# Minibinder mutants against a Segatella copri S24 family peptidase

Target, the S24 family peptidase: MTRMNLCKSVESVGLLFVVHAKGNSMLPKIKDGDLCVFERYHGGSREGEIVLSQVNEYYEEYGGKYTIKKFHSEKTVNEEGVEVHSKIELQPLNKDGFQAIEFPEDNDAKIATIGVLKYIIC

Starting binder: MKSSSLSQRIKKGPGKEAYLEINVDVYTDKNGNKKRKLDIDVEFDGKLSKDEKLDAVQQFLNRLNAEIIRLQ

Predicted structure:
């Protein structure tokens, strides 16, 4: 019997979607073929989160394609004392044969964060 | 702290079912910032194929997303 309970606080949740993981760059946490549930990114810190990103065609290997990696940003303080991103890395969890993808800044024309990983269905 | 949940049980055949649940907790941290914690739990009973699992998850997400849209 299928039943649905109403959720009073769901208005604070972004839309959720499923992605098939491909490859081994996120081992041991995410295996090839795993079903991954993401929440659509709508702002806030991504540091240390596993993100689904779309890479601009300027980066031809990944142009128009999606990748699942751990988000890391390096920050510096500008002349006004405000923190700004100086470098963005999309890091594999599996270091055996996989390299981080680096971007010189958090620029939507080069990389867009689509979602943040919330659950892995094995 | 404000808490909310949505759950669904989906049958895929004799002895095959999925239970999916999301819990959303909204709270204010010690710095006064409004935060949320989203916890998803999925349980499969029986031997569901990958396609059966995906179908169940997709059904749940469709209903959840409809509720999210309705409440926004």
């Amino acid at each position: 019997m299928t039943r649905m309970n109403l959720c009073k606080s769901v208005e604070s949740v972004g839309l959720l979607f499923v992605v098939h993981a491909k490859g081994n760059s996120m081992l041991p946490k995410i295996k090839d073929g795993d079903l991954c549930v993401f929440e659509r990114y709508h702002g806030g810190s991504r540091e240390g989160e596993i993100v689904l990103s779309q890479v601009n065609e300027y980066y031809e290997e990944y142009g128009g394609k999606y990748t699942i990696k751990k988000f890391h940003s390096e920050k510096t303080v500008n002349e006004e004392g405000v923190e700004v991103h100086s470098k963005i890395e999309l890091q594999p969890l599996n270091k055996d044969g996989f390299q981080a993808i680096e971007f010189p800044e958090d620029n939507d024309a080069k990389i867009a964060t689509i979602g943040v990983l919330k659950y892995i269905i094995c | 702290m404000k808490s909310s949940s949505l759950s669904q049980r989906i049958k895929k055949g004799p002895g095959k079912e999925a239970y999916l649940e999301i819990n959303v907790d909204v709270y204010t941290d010690k710095n006064g910032n409004k935060k949320r914690k989203l916890d998803i739990d999925v349980e499969f009973d029986g031997k569901l194929s990958k396609d059966e699992k995906l179908d169940a998850v997709q059904q749940f997400l469709n209903r959840l997303n409809a509720e999210i849209i309705r409440l926004q």

All structures and binding outcomes were computed rather than measured.

## V24I

Binder Val24, in strand 2, lay against target Ser9 and Val13. With V24I, predicted affinity rose sharply over the starting design, and this mutant became the reference. Ile24 met target Val10 instead, while binder Ser5 and Ser7 gained backbone hydrogen bonds to target Asn5 and Arg3. The larger side chain may have helped align strand 1 with the target's N-terminal strand.

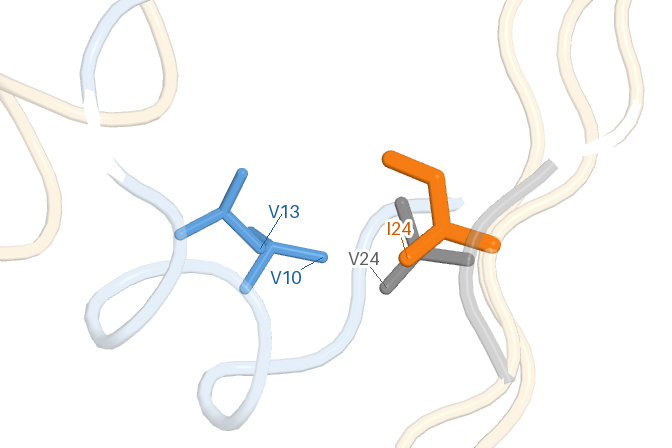
V24I near target Val10 and Val13, with the old side chain overlaid in gray, the new one orange and target residues blue. Here and below, any dashes link polar atoms that lie close in one sampled model; a bond that most other predictions lack is treated as absent in the text.

## R36V

Binder Arg36, in strand 3, touched target Val13 and formed a salt bridge with Glu39, close to the like charge of Lys118. Status of R36V: predicted affinity diminished versus the reference. The binder adopted a different pose, with Val36 contacting target Val10 and Val13 and pairing with the Lys8 backbone. A β-branched hydrophobic residue may have encouraged a competing strand pairing.

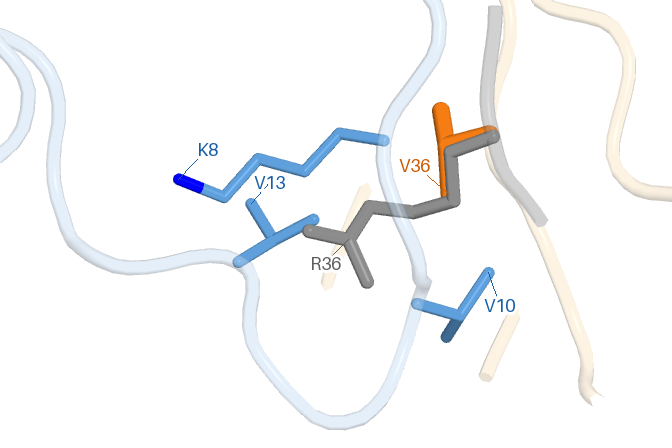
R36V with target Lys8, Val10 and Val13.

## I24R

Binder Ile24 rested on target Val10. I24R was expected to weaken binding greatly. The mutant could not be placed reliably on the target, possibly because a long, charged side chain did not suit this nonpolar site.

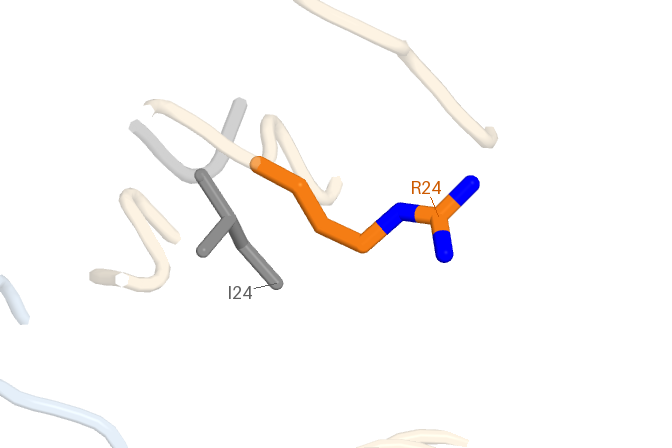
I24R, with the old binder overlaid on the new pose.

## V57S

Binder Val57, in the helix, sat against target Val18 and Ile121. With V57S, modelled affinity fell. Ser57 hydrogen-bonded to target His20 in a different pose, which probably did not repay the lost hydrophobic packing.

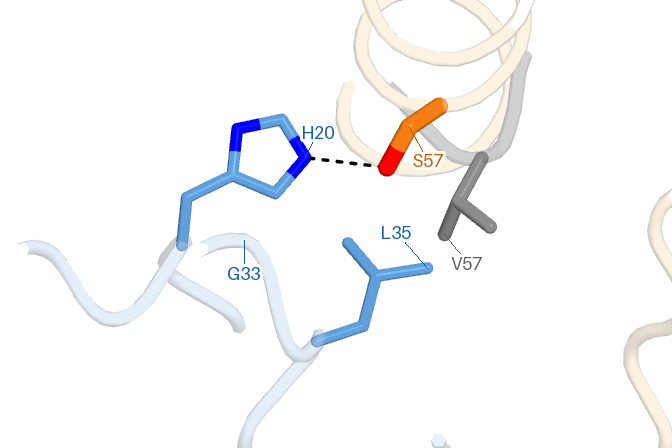
V57S with target His20, Gly33 and Leu35.

## L6Y

Binder Leu6, in strand 1, contacted target Met4. Status of L6Y: predicted affinity dropped far below the reference. No dependable pose emerged. The rigid, polar-tipped ring may have fitted poorly where leucine had met the methionine.

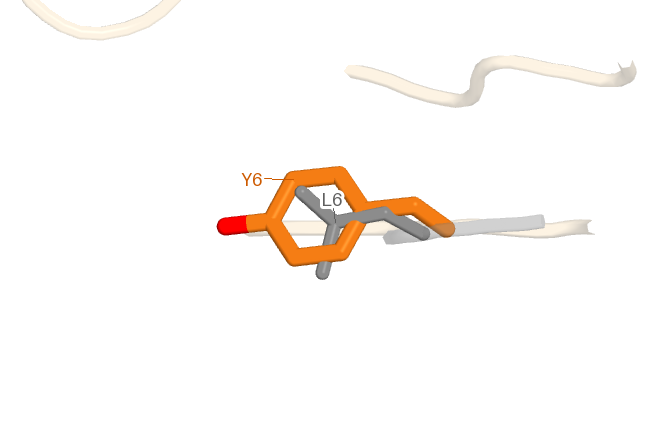
L6Y, with no target residue near enough to draw.

## V57Y

Binder Val57 covered the target's strand residues Val18 and Ile121. V57Y was expected to weaken binding. Tyr57 kept both partners, reached target Val37 and hydrogen-bonded to Tyr119, but the pose shifted and binder Lys2 and Ser4 lost contacts. Accommodating the ring apparently cost more than the local gains were worth.

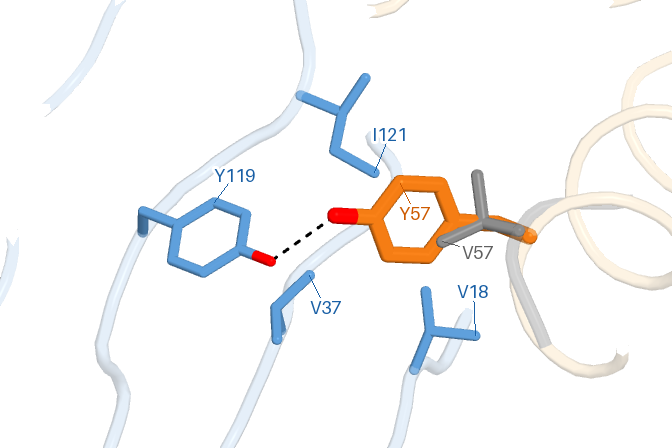
V57Y with target Val18, Val37, Tyr119 and Ile121.

## F60M

Binder Phe60, in the helix, had no persistent target contact. On introducing F60M, computed affinity fell steeply. Met60 had none either, yet the pose shifted, and binder Lys2 and Ser4 lost contacts as Glu43 gained a salt bridge to target Arg3. Direct contacts did not explain the result; the phenyl ring may have supported the binder's own fold.

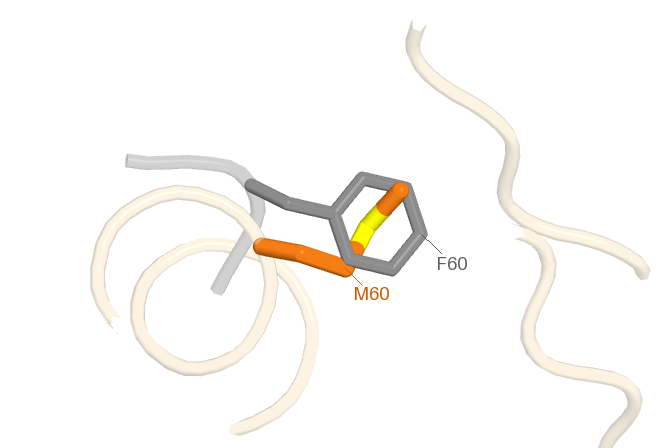
F60M, with the old binder overlaid on the new pose.

## V57L

The reference still held Val57 against target Val18 and Ile121. Status of V57L: predicted affinity greatly diminished. Leu57 touched the same pair, but the binder moved, losing contacts at Lys2 and Ser4 while Asp41 formed a salt bridge with target Arg3. Together with the serine and tyrosine mutants, this suggested that valine's compact shape mattered as well as its hydrophobicity.

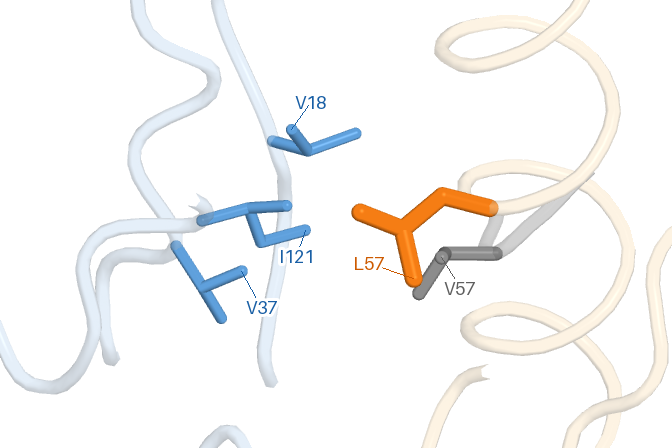
V57L with target Val18, Val37 and Ile121.

## Q8N

Binder Gln8, in strand 1, only grazed target Met1 and Thr2. Q8N was expected to weaken binding severely. Asn8 made no lasting contact, and the backbone bond from binder Ser7 to target Arg3 disappeared, along with contacts at binder Lys2 and Ser4. The shorter amide may have supported the strand pairing less well.

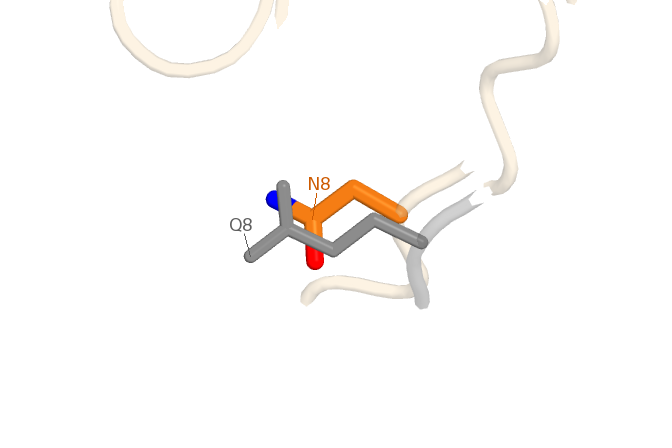
Q8N, with no target residue near enough to draw.

## L38Y

Binder Leu38, in strand 3, leaned on target Leu16. With L38Y, predicted affinity rose, and V24I/L38Y became the reference. Tyr38 kept that contact, extended to target Val13 and Lys118, and hydrogen-bonded to Glu39. The ring probably covered more nonpolar surface while placing its hydroxyl at a polar edge.

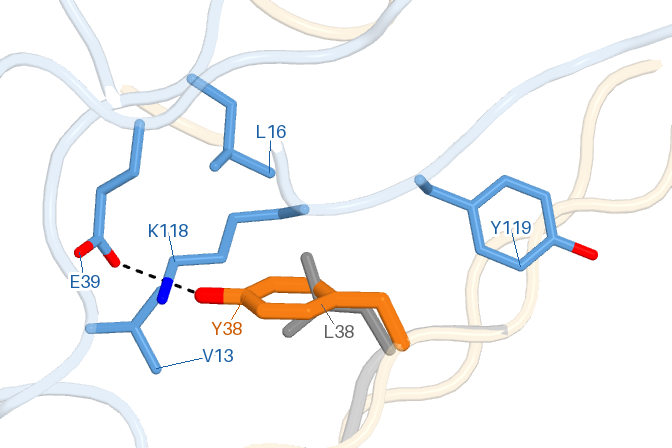
L38Y with target Val13, Leu16, Glu39, Lys118 and Tyr119.

## I22A

Binder Ile22, in strand 2, made marginal contact with target Leu16. Status of I22A: modelled affinity diminished versus the reference. Ala22 had no stable partner on the target, and the pose shifted at the expense of strand 1 contacts. Isoleucine's bulk may have braced the binder internally.

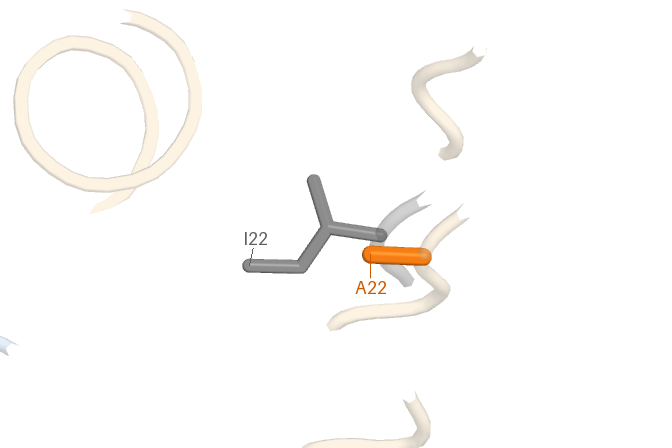
I22A, with the old binder overlaid on the new pose.

## V26W

Binder Val26, also in strand 2, touched target Ser9. V26W was expected to weaken binding substantially. Trp26 found no consistent contact, the binder shifted, and its Lys2 also lost target Ser9. The indole was probably too large for this spot.

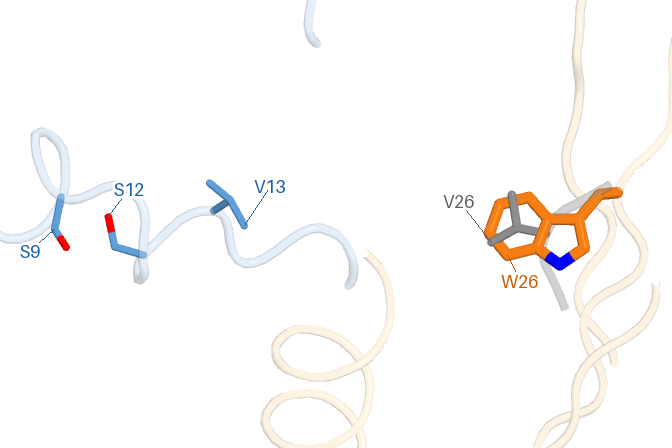
V26W with target Ser9, Ser12 and Val13.

## L54W

Binder Leu54, in the helix, lay across target Val18, Val19, His20 and Leu35. With L54W, computed affinity held about steady, and the mutation was not carried forward. Trp54 retained those partners and added a hydrogen bond to the target's Val18 backbone. The patch seemed to accept the larger ring without rewarding it.

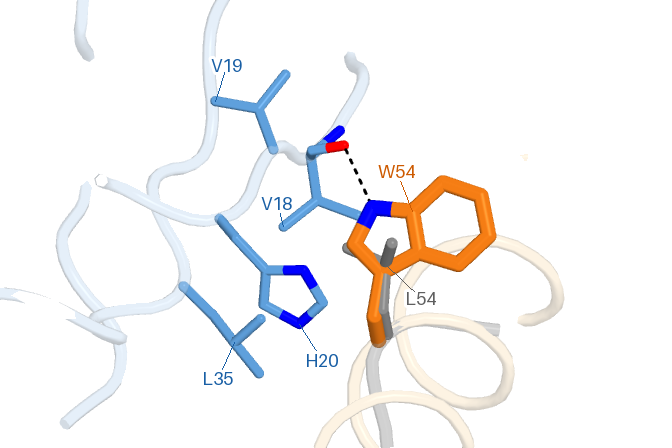
L54W with target Val18, Val19, His20 and Leu35.

## Q8L

Binder Gln8 lightly brushed target Met1 and Thr2. Status of Q8L: predicted affinity fell far below the reference. Leu8 held no steady contact, and in the shifted pose the binder's helix gained contacts while strand 1 lost some. Both glutamine's length and its polarity may have mattered, though its sparse contacts did not explain so large an effect.

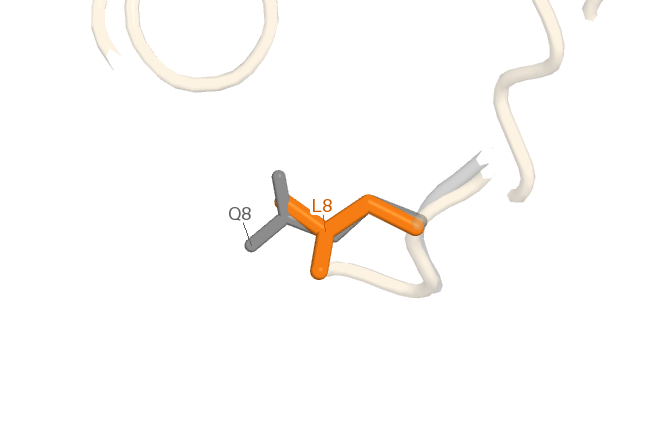
Q8L, with no target residue near enough to draw.

## R36I

Binder Arg36 now hydrogen-bonded to the target's Ser12 backbone, while still touching Val13 and pairing with Glu39 near Lys118. R36I was expected to weaken binding greatly. Ile36 contacted target Val10 and Val13, and the pose shifted as binder Lys34, Ile36 and Tyr38 formed backbone bonds with target Val10, Lys8 and Leu6, respectively. As with valine, strand 3 appeared to compete for the target segment normally held by strand 1.

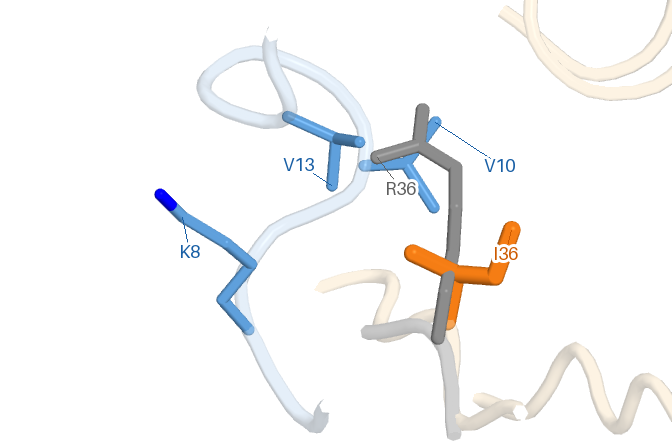
R36I with target Lys8, Val10 and Val13.

## L54Y

Binder Leu54 spanned target Val18, Val19, His20 and Leu35. With L54Y, predicted affinity fell. Tyr54 kept all but Val19, while binder Lys50 and Gln58 lost their packing against target His20 and Phe17. Since tryptophan was tolerated, tyrosine's shape or hydroxyl was a likelier cause than size alone.

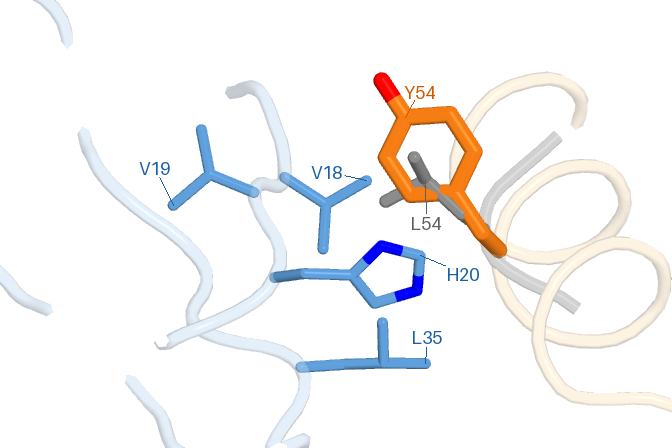
L54Y with target Val18, Val19, His20 and Leu35.

## R63Y

Binder Arg63, in the helix, just reached target Thr2 and Met4. Status of R63Y: computed affinity sharply diminished versus the reference. Tyr63 made no sustained contact, the pose shifted and strand 1 lost contacts. A flexible, charged residue may have suited this edge better, but the contacts left the cause unclear.

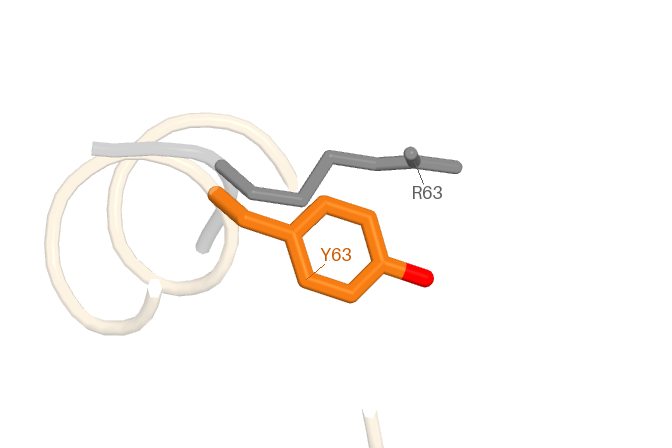
R63Y, with the old binder overlaid on the new pose.

## L6V

Binder Leu6 rested against target Met4. L6V was expected to weaken binding severely. Val6 lost that contact, and binder Lys2 and Ser4 lost contacts as the pose moved. Valine was probably too short, and the tyrosine mutant suggested that bulk alone could not replace leucine's fit.

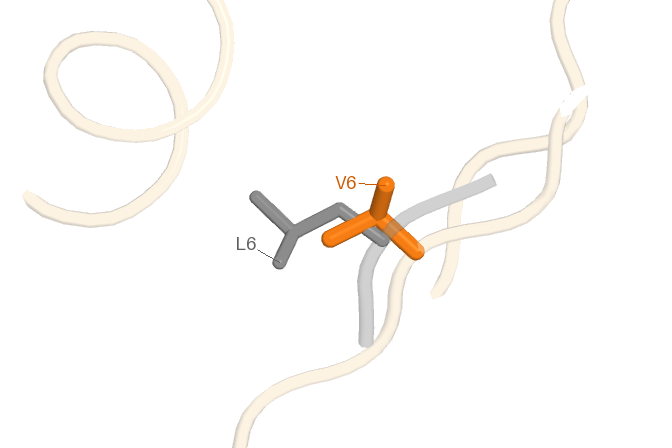
L6V, with no target residue near enough to draw.

## R36S

Binder Arg36 engaged target Ser12, Val13 and Glu39, with its positive charge close to Lys118. With R36S, predicted affinity rose, and the mutant became the reference. Ser36 only skimmed target Val13, so the salt bridge appeared dispensable. Valine and isoleucine had also removed the charge; serine may have relieved the repulsion without promoting their alternative strand pairing.

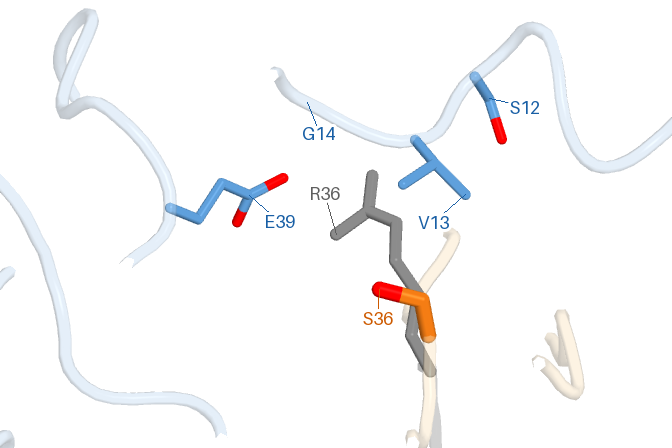
R36S with target Ser12, Val13, Gly14 and Glu39.

## V24I/L38Y/R36S

The best design overall carried V24I/L38Y/R36S and was predicted to bind far better than the start, with a confidently modelled interface.

Final binder: MKSSSLSQRIKKGPGKEAYLEINIDVYTDKNGNKKSKYDIDVEFDGKLSKDEKLDAVQQFLNRLNAEIIRLQ

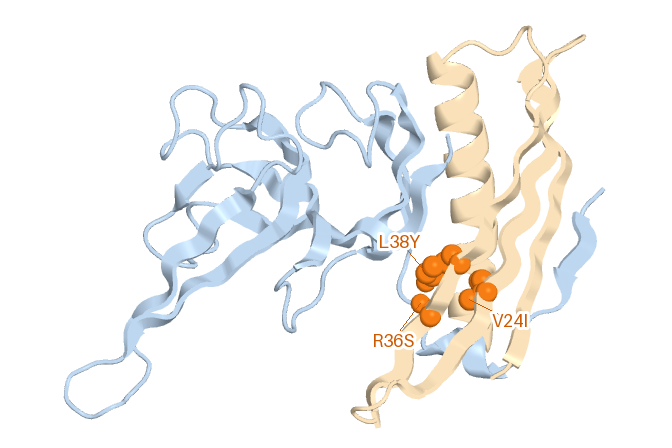
The final complex, with the target pale blue, the binder pale orange and the side chains changed from the start as orange spheres.

## What the predictions favored

The predictions favored keeping binder strand 1 paired with the target's N-terminus through the backbones of Ser5, Ser7 and Arg9, with Gln8 retained and Leu6 against target Met4. Lost contacts at binder Lys2 and Ser4 recurred among mutants predicted to bind more weakly.

The target's hydrophobic strand surface, including Val18, Leu35, Val37 and Ile121, was covered by binder Ile40, Val42, Phe44, Leu54, Val57 and Leu61. Of these, position 57 preferred compact valine and position 54 accepted leucine or tryptophan; the others were not varied. Elsewhere on the binder, the predictions favored isoleucine at 24, a small valine at 26, tyrosine's broad ring at 38 and a small, neutral serine at 36.

They disfavored arginine at 24, tryptophan at 26, β-branched hydrophobic residues at 36 and tyrosine at 54. They also argued for retaining binder Ile22, Phe60 and Arg63 despite little or no target contact, and against adding local contacts at the cost of displacing strand 1.